Student: How does a small helical binder grip a patch made mostly of oily side chains, where the polar footholds are largely a lysine, some glutamines and exposed backbone? That is the problem posed by this site on a polyketide cyclase from a BD1-7 clade bacterium.

The target sequence is: MSFTIVHQTDLNCSAETLWNVLSDLEQYPQWNPFVEYCESTKKPGDPIKMKVRIFPMFAQPQTEVIKENEPLKKFSYCMKPLPLGLLSSYRYHQIDTLDDGTIHYTSSFELKGPFSHIVKALMGGLLKKGFTGMFEGATQRALNMAAK

The starting minibinder is: QDEDGFISKEDFERFAEVVAELAAESDNEEFLNNFANALALRFADDPEEAAELFRLFFEEFEEFRRRR

Modelled complex:
Amino acid sequence: MSFTIVHQTDLNCSAETLWNVLSDLEQYPQWNPFVEYCESTKKPGDPIKMKVRIFPMFAQPQTEVIKENEPLKKFSYCMKPLPLGLLSSYRYHQIDTLDDGTIHYTSSFELKGPFSHIVKALMGGLLKKGFTGMFEGATQRALNMAAK
Amino acid sequence: QDEDGFISKEDFERFAEVVAELAAESDNEEFLNNFANALALRFADDPEEAAELFRLFFEEFEEFRRRR
């Protein structure tokens, strides 16, 4: 059982430009309507501490674990899984450099396990709105930086 | 909820038991708190939907316990 949210687009910017937006966690409050606070060493296995605005009235604390940090290519993290395979997550950003030096950006969030359907029913629309806002915020910021 | 749209005491006690078991077996108290808050918000907005989500929660949890 799974619930997945994916956004992707080609961007007229370099991999370095978008990577700087995604990896500069201290700047998230300036562009990210979904993850308003973010702190991590970004080393695989270390925590990533976030404040996530799923419900519009407040941001909630969420601590996950860094999975991949591959500069200019991939940045990912996941929740600590619930026991018995009831729920696990995988969140990643992937940057693929195209032949002309521009990029293809994929933003993906996946919940696995039987509880994924319950989370989808509770907040699936709010999660989709949040991840959409983060995707659009990151791409717009990268394009603005590239235009200079 | 009971017949009048409130969660029964028995259902609440079962929910608390499952949450305590999950908390004891996982290091993810933040998620469990956020999940409980989300369910409480859904209950305030749509009590019949929230009661159905309680039933689904228990069904999924009991199915996995049976496989062990």

Tutor: It has to cover the nonpolar surface without crowding it or leaving buried polar groups unpaired. All the structures and binding outcomes here are predicted, not measured. Each trial edits the binder and is compared with the incumbent, the best design so far.

Student: Binder N28, in the loop before helix 2, lies against target K80 and hydrogen-bonds to its backbone. Is N28Q harmful or helpful to the complex?

Tutor: Harmful, by prediction, so N28 stays. The variant has no reliable pose from which to read contacts. Glutamine carries the same amide one carbon farther out, which may fit this loop less well.

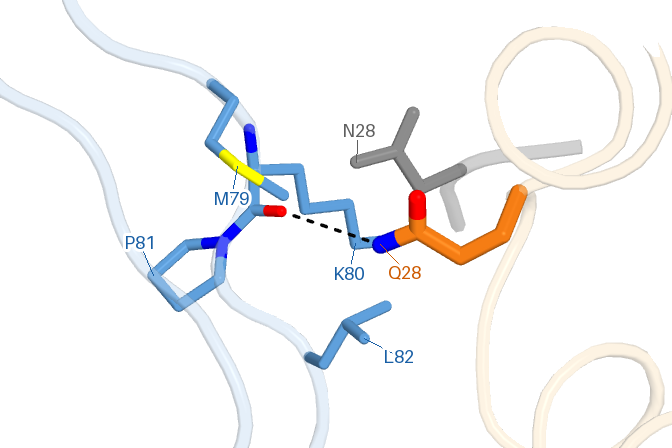
N28Q beside target M79, K80, P81 and L82, with the old side chain gray, the new one orange and target residues blue. The close-ups each come from a single predicted structure, whose polar contacts are dashed; the text counts only contacts that most of the models share.

Student: F35, on binder helix 2, rests against target I118 and L122. Verdict on F35Y?

Tutor: Detrimental to predicted binding, and the edit is dropped. The binder's placement becomes uncertain. A plausible cost is burying tyrosine's hydroxyl among side chains that cannot hydrogen-bond to it.

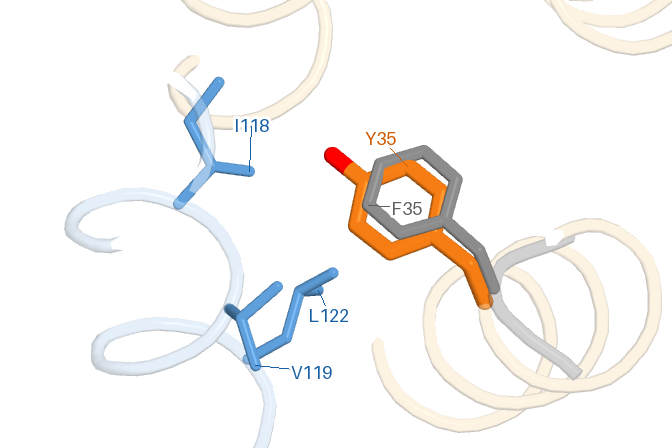
F35Y with target I118, V119 and L122.

Student: Binder F31 touches target M79, L82 and L87. On helix 3, F57 touches target F115, and E60 meets target P114, F115 and I118. How does F31W/F57D/E60S affect the thermodynamic favourability of binding?

Tutor: It is predicted to go down, and the incumbent stays. No dependable arrangement emerges. Tryptophan may be too bulky, or aspartate unwelcome beside the target's ring, but the edits cannot be judged separately.

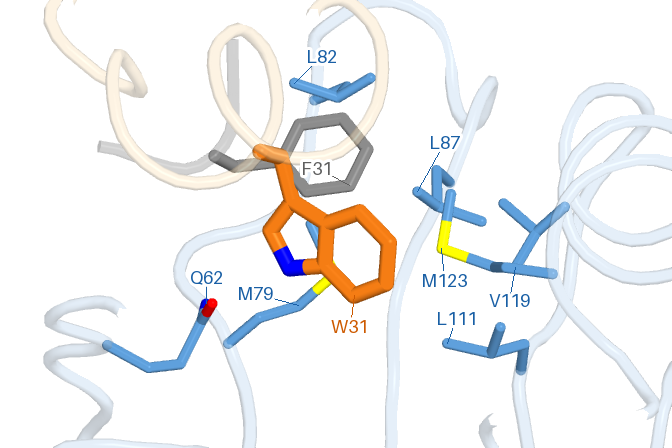
F31W among target residues including M79, L82, L87 and V119.

Student: S26 on binder helix 1 touches target P83, L41 on helix 2 meets target F55 and F58, and F57 meets target F115. How does S26K/L41F/F57Y stack up against the incumbent?

Tutor: Far behind it in predicted binding, so it is discarded. All three side chains grow, which could cause crowding, but there is no trustworthy pose to show where.

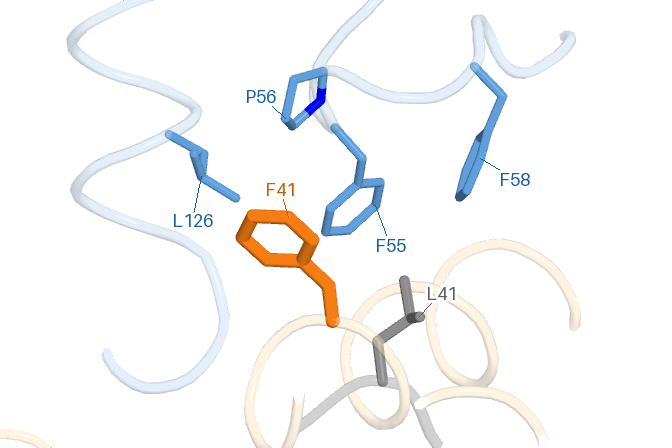
L41F near target F55, P56, F58 and L126.

Student: Binder E30 touches target P61 and Q62 and hydrogen-bonds to T63. Binder N34 hydrogen-bonds to target Q60, Q62 and the P61 backbone, while binder E60 lies on target P114, F115 and I118. If we swap in E30D/N34L/E60I, does the binder hold on any differently?

Tutor: Yes, it is predicted to hold on better, and this becomes the incumbent. L34 trades the hydrogen bonds for packing against target I54, F55, Q60 and M123. D30 loses the bond to target T63's side chain, keeps the one to its backbone and adds a backbone bond to Q62. I60 keeps the same neighbours, now without a charge. Binder S26 also reaches target L82, and binder F31 reaches target V119. Better nonpolar coverage is a likely reason, though no single edit can take the credit.

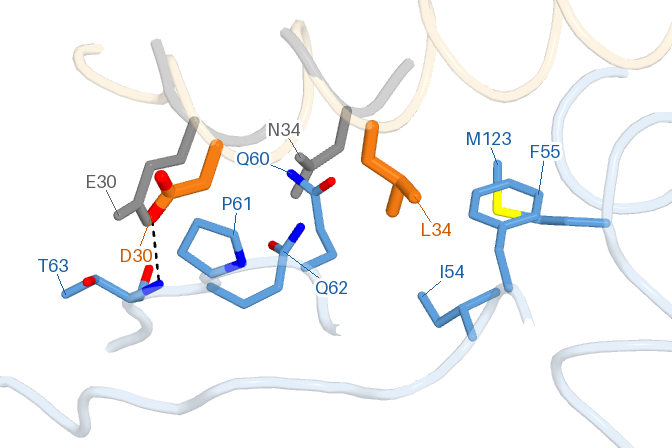
N34L and E30D with target I54, F55, Q60 to T63, and M123.

Student: Binder R42, on helix 2, touches target L122 and hydrogen-bonds to the backbone of A121 and L122. Binder A40 and E52, on helices 2 and 3, have no lasting contact. Where does A40Y/R42K/E52R stand relative to the incumbent?

Tutor: Ahead in predicted binding, so all three edits carry forward. K42 still touches target L122 but loses the hydrogen bonds, Y40 and R52 stay off the interface, and binder L41 regains a contact with target F58 that the previous trial removes. These contacts do not readily explain the gain.

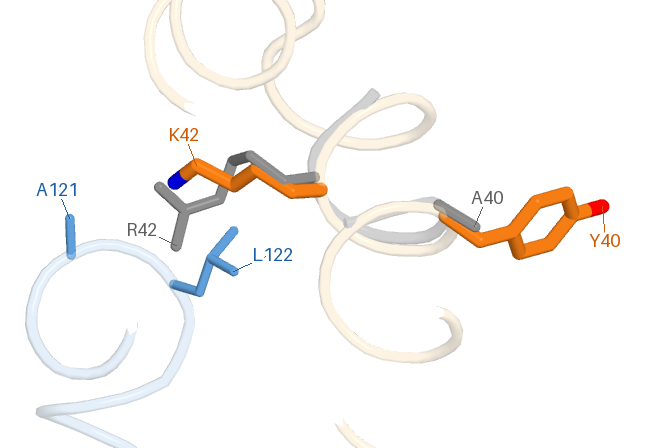
R42K and A40Y, shown with target A121 and L122.

Student: Binder loop residue D27 forms a salt bridge with target K80, binder D30 bonds to the target strand at Q62 and T63, and binder F57 touches target F115. Is D27S/D30P/F57Y harmful or helpful?

Tutor: Very harmful, as computed, and it is not kept. No convincing pose remains. Serine cannot form the salt bridge and proline has no backbone NH to donate, so either could contribute, as could the added hydroxyl at 57.

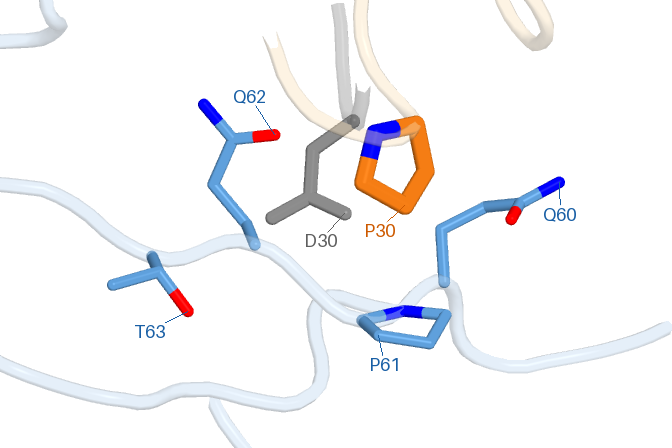
D30P beside target Q60, P61, Q62 and T63.

Student: L32, on binder helix 2, makes no consistent contact with the target. Verdict on L32M?

Tutor: Strongly beneficial to predicted binding, making this the incumbent. M32 reaches target L82, probably because its unbranched, flexible chain extends where leucine cannot. The gain belongs to this edit alone, and comes although binder N37 loses a hydrogen bond to target Q60 and binder L41 leaves target F58.

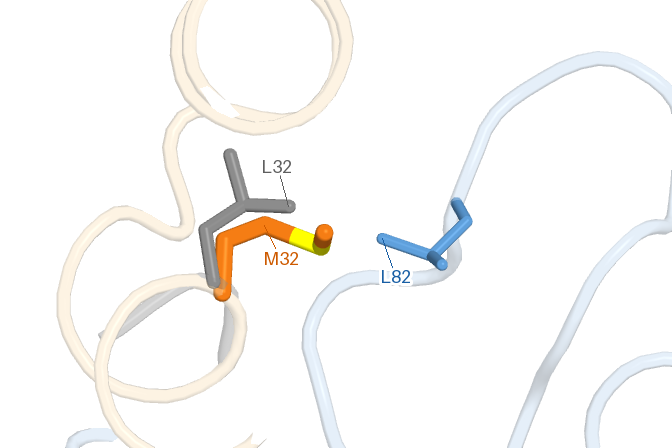
L32M with target L82.

Student: On binder helix 3, E59 has no regular partner, F61 grazes target L86 and F115, and F64 covers target L84, L86 and P114. What does E59R/F61V/F64Y do to the favourability of binding?

Tutor: It is essentially unaffected in the prediction, so the incumbent stays. R59 remains free, V61 and binder L22 settle against target F115, and Y64 keeps target L86 and P114 but not L84. Small gains and losses may cancel.

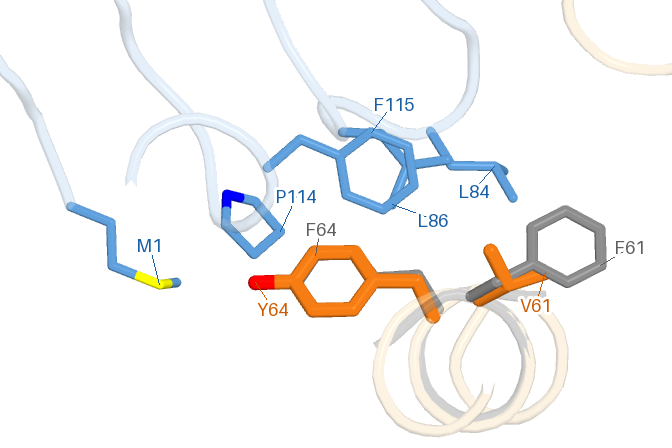
F64Y and F61V near target L84, L86, P114 and F115.

Student: Binder N28 bonds to target K80's backbone, L56 on helix 3 touches target I118, and F61 skims target L86 and F115. How does N28Q/L56E/F61V stack up against the incumbent?

Tutor: Far behind it in modelled binding, and it is set aside. Q28 keeps the hydrogen bond and adds target M79 and L82, E56 still touches target I118, and V61 meets target F115. However, binder D27 and D30 lose their backbone bonds to target K80 and Q62. The longer amide may displace the loop, and a charge beside isoleucine may also be costly.

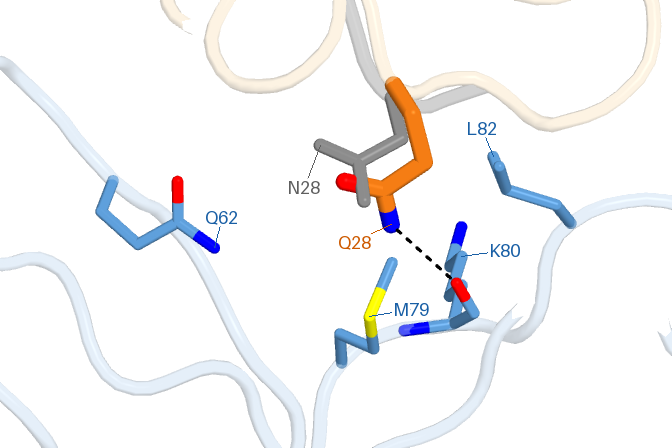
N28Q with target Q62, M79, K80 and L82.

Student: Binder L41 now leans on target F55. With L41E swapped in, does the binder hold on any differently?

Tutor: Not really; the predicted hold is about the same, and L41 is retained. E41 makes no persistent contact, which suggests that this bit of packing contributes little.

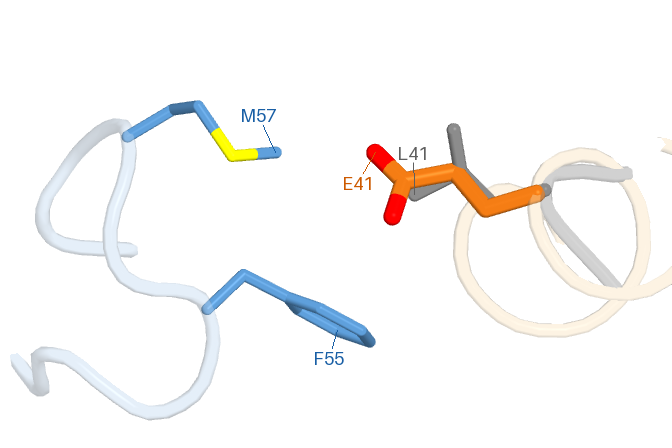
L41E near target F55 and M57.

Student: L39, on binder helix 2, touches target L122. Binder F61 brushes target L86 and F115, and binder F64 lies on target L84, L86 and P114. Where does L39R/F61Y/F64L stand?

Tutor: Far behind the incumbent in predicted binding, with no reliable placement, so it is dropped. Arginine may bring a charge into nonpolar packing, although the two helix 3 edits could share the blame.

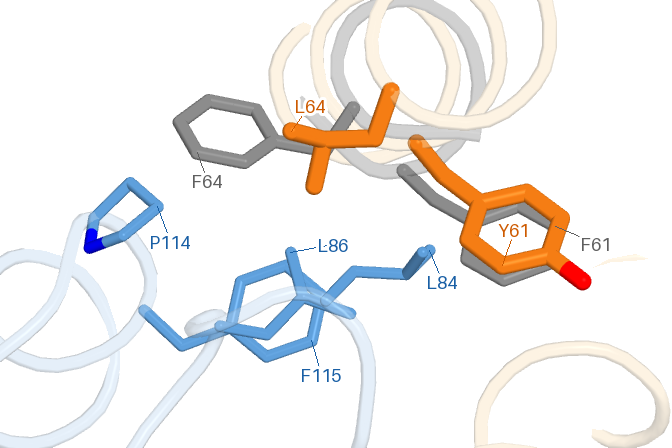
F64L and F61Y laid onto the earlier design's pose, with target L84, L86, P114 and F115.

Student: Binder N28 holds target K80's backbone and binder L56 meets target I118, while D45 on helix 2 has no steady partner. Is N28Q/D45E/L56E harmful or helpful?

Tutor: Predicted to be very harmful, so the incumbent stands. Q28 keeps its bond and touches target L82, E45 stays free, and E56 packs against target H117 and I118, hydrogen-bonding to the histidine. Binder D27 and D30 again lose their backbone bonds to target K80 and Q62. That repetition points to the shared N28Q/L56E pair, without dividing the cost between them.

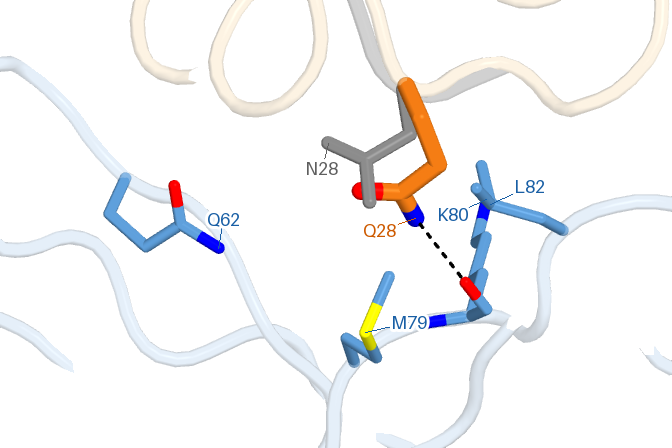
N28Q alongside target Q62, M79, K80 and L82.

Student: Binder D27 has a salt bridge and a backbone bond to target K80. Binder F35 sits on target I118, V119 and L122, and binder I60 on target P114 and F115. How is the favourability of binding affected by D27E/F35W/I60D?

Tutor: It falls sharply in the prediction, and none of the edits is kept. The pose is too uncertain to interpret. Tryptophan might overfill its space, aspartate brings charge to an oily surface, and glutamate could alter the salt bridge's geometry.

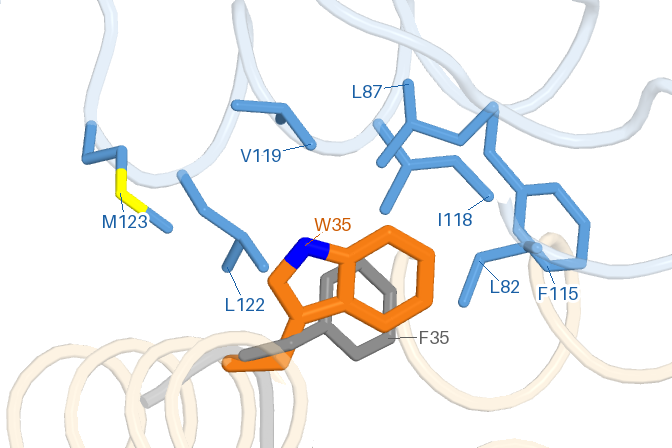
F35W among target residues including F115, I118, V119, L122 and M123.

Student: F35L changes only that ring, which faces target I118, V119 and L122. How does it stack up against the incumbent?

Tutor: Behind it in predicted binding, so F35 stays. L35 only grazes those three residues. Other binder residues add some packing, but D30 loses its backbone bond to target Q62. Since tyrosine also fares worse, the position seems to need both phenylalanine's reach and its wholly nonpolar ring.

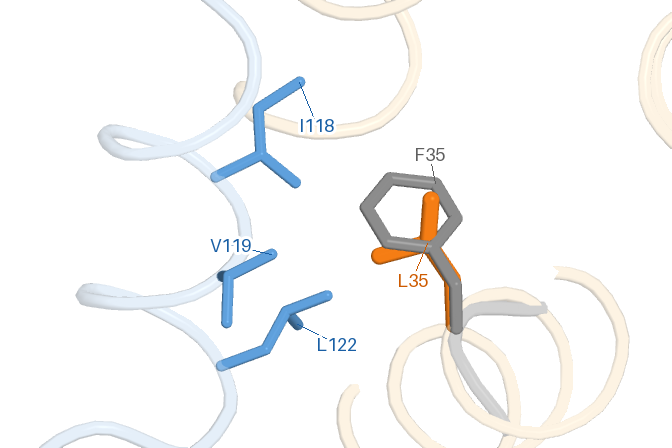
F35L with target I118, V119 and L122.

Student: Binder F6, in a loop, and N37, on helix 2, have no stable contacts now, while F64 touches target L84, L86 and P114. Does swapping in F6Y/N37R/F64Y change the hold?

Tutor: Not really, by prediction, and the incumbent remains. Y6 stays off the target, R37 meets target F58, and Y64 keeps all three partners. Binder F31 gains target V119, while binder D30 loses its backbone bond to target Q62. Both trials containing F64Y come out level, so the hydroxyl is probably tolerated there.

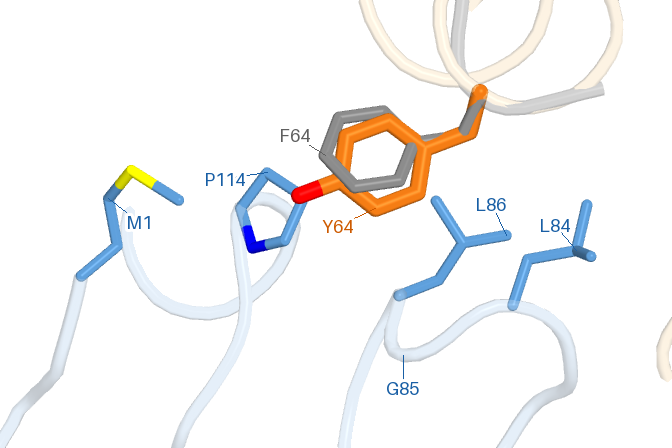
F64Y near target M1, L84, G85, L86 and P114.

Student: E25, on binder helix 1, touches target P83. Binder L34 meets target I54, F55, Q60 and M123, and binder F57 meets target F115. Where does E25D/L34N/F57V stand relative to the incumbent?

Tutor: Far behind in computed binding, and it is not adopted. D25 loses its contact, and V57 touches target I118 instead of F115. N34 touches target Q60 and hydrogen-bonds to Q62, but gives up the nonpolar partners. Binder D27 and D30 also lose backbone bonds. This fits the idea that packing at 34 is worth more than a hydrogen bond, though three edits together cannot prove it.

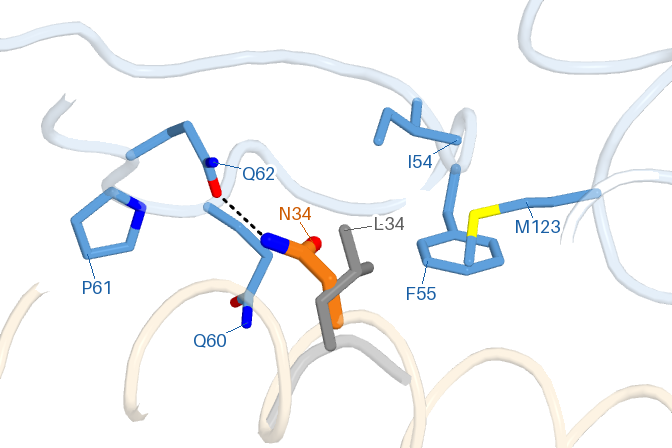
L34N with target I54, F55, Q60, P61, Q62 and M123.

Student: Binder N28 bonds to target K80's backbone. On helix 2, A38 sits against target F55 and L122, and binder L39 also touches that leucine. Is N28E/A38L/L39M harmful or helpful?

Tutor: Very harmful in the prediction, leaving the incumbent in place. No credible pose emerges. Glutamate's side chain cannot donate asparagine's hydrogen bond, and leucine may not fit where alanine does, but the cause is unresolved.

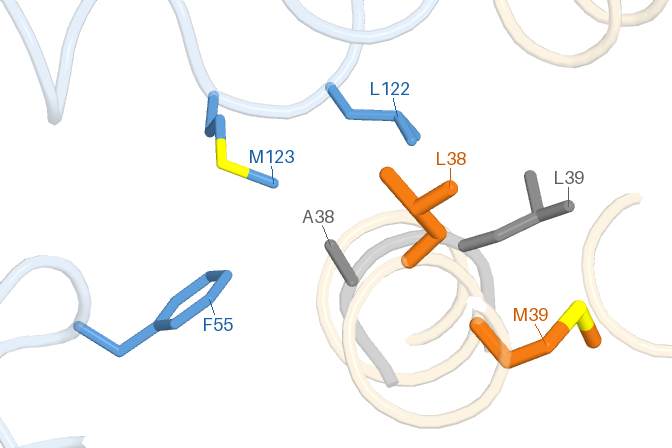
A38L and L39M laid onto the earlier design's pose, with target F55, L122 and M123.

Student: Which design is best overall?

Tutor: The one carrying E30D/L32M/N34L/A40Y/R42K/E52R/E60I. It is predicted to bind far better than the start, with a confidently modelled interface.

Its sequence is: QDEDGFISKEDFERFAEVVAELAAESDNEDFMNLFANALYLKFADDPEEAARLFRLFFEIFEEFRRRR

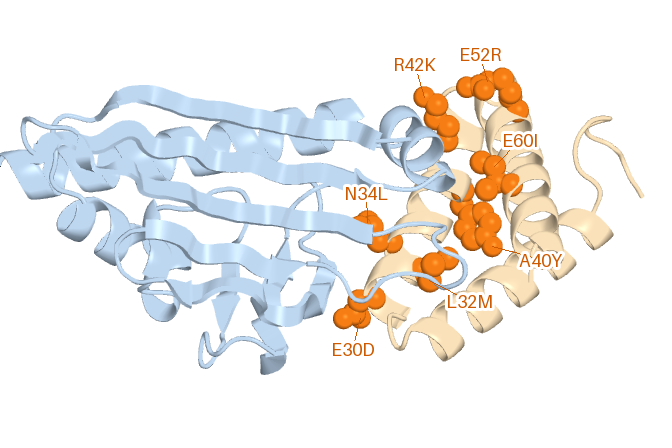
The whole final complex, with the target pale blue, the binder pale orange and side chains that differ from the start as orange spheres.

Student: What does this target want from a binder?

Tutor: The predictions favour a nonpolar face on helix 2: F31 against target M79, L82 and L87; methionine at 32 reaching target L82; leucine at 34 against target I54, F55 and M123; and phenylalanine at 35 on target I118, V119 and L122. Single edits support the choices at 32 and 35, while the others rest on grouped edits. Small A38 and nonpolar L39 continue that face, and on helix 3, L56, F57 and I60 cover target P114, F115 and I118.

At the polar edge, they favour short side chains, with binder D27 and N28 holding target K80 and binder D30 against the strand at target Q62. Binder position 41 tolerates glutamate, and 64 appears to accept tyrosine. They argue against lengthening N28 or replacing F35 and, less directly, against bulk at 31 or 38, proline at 30, and charges at 39, 56, 57 or 60.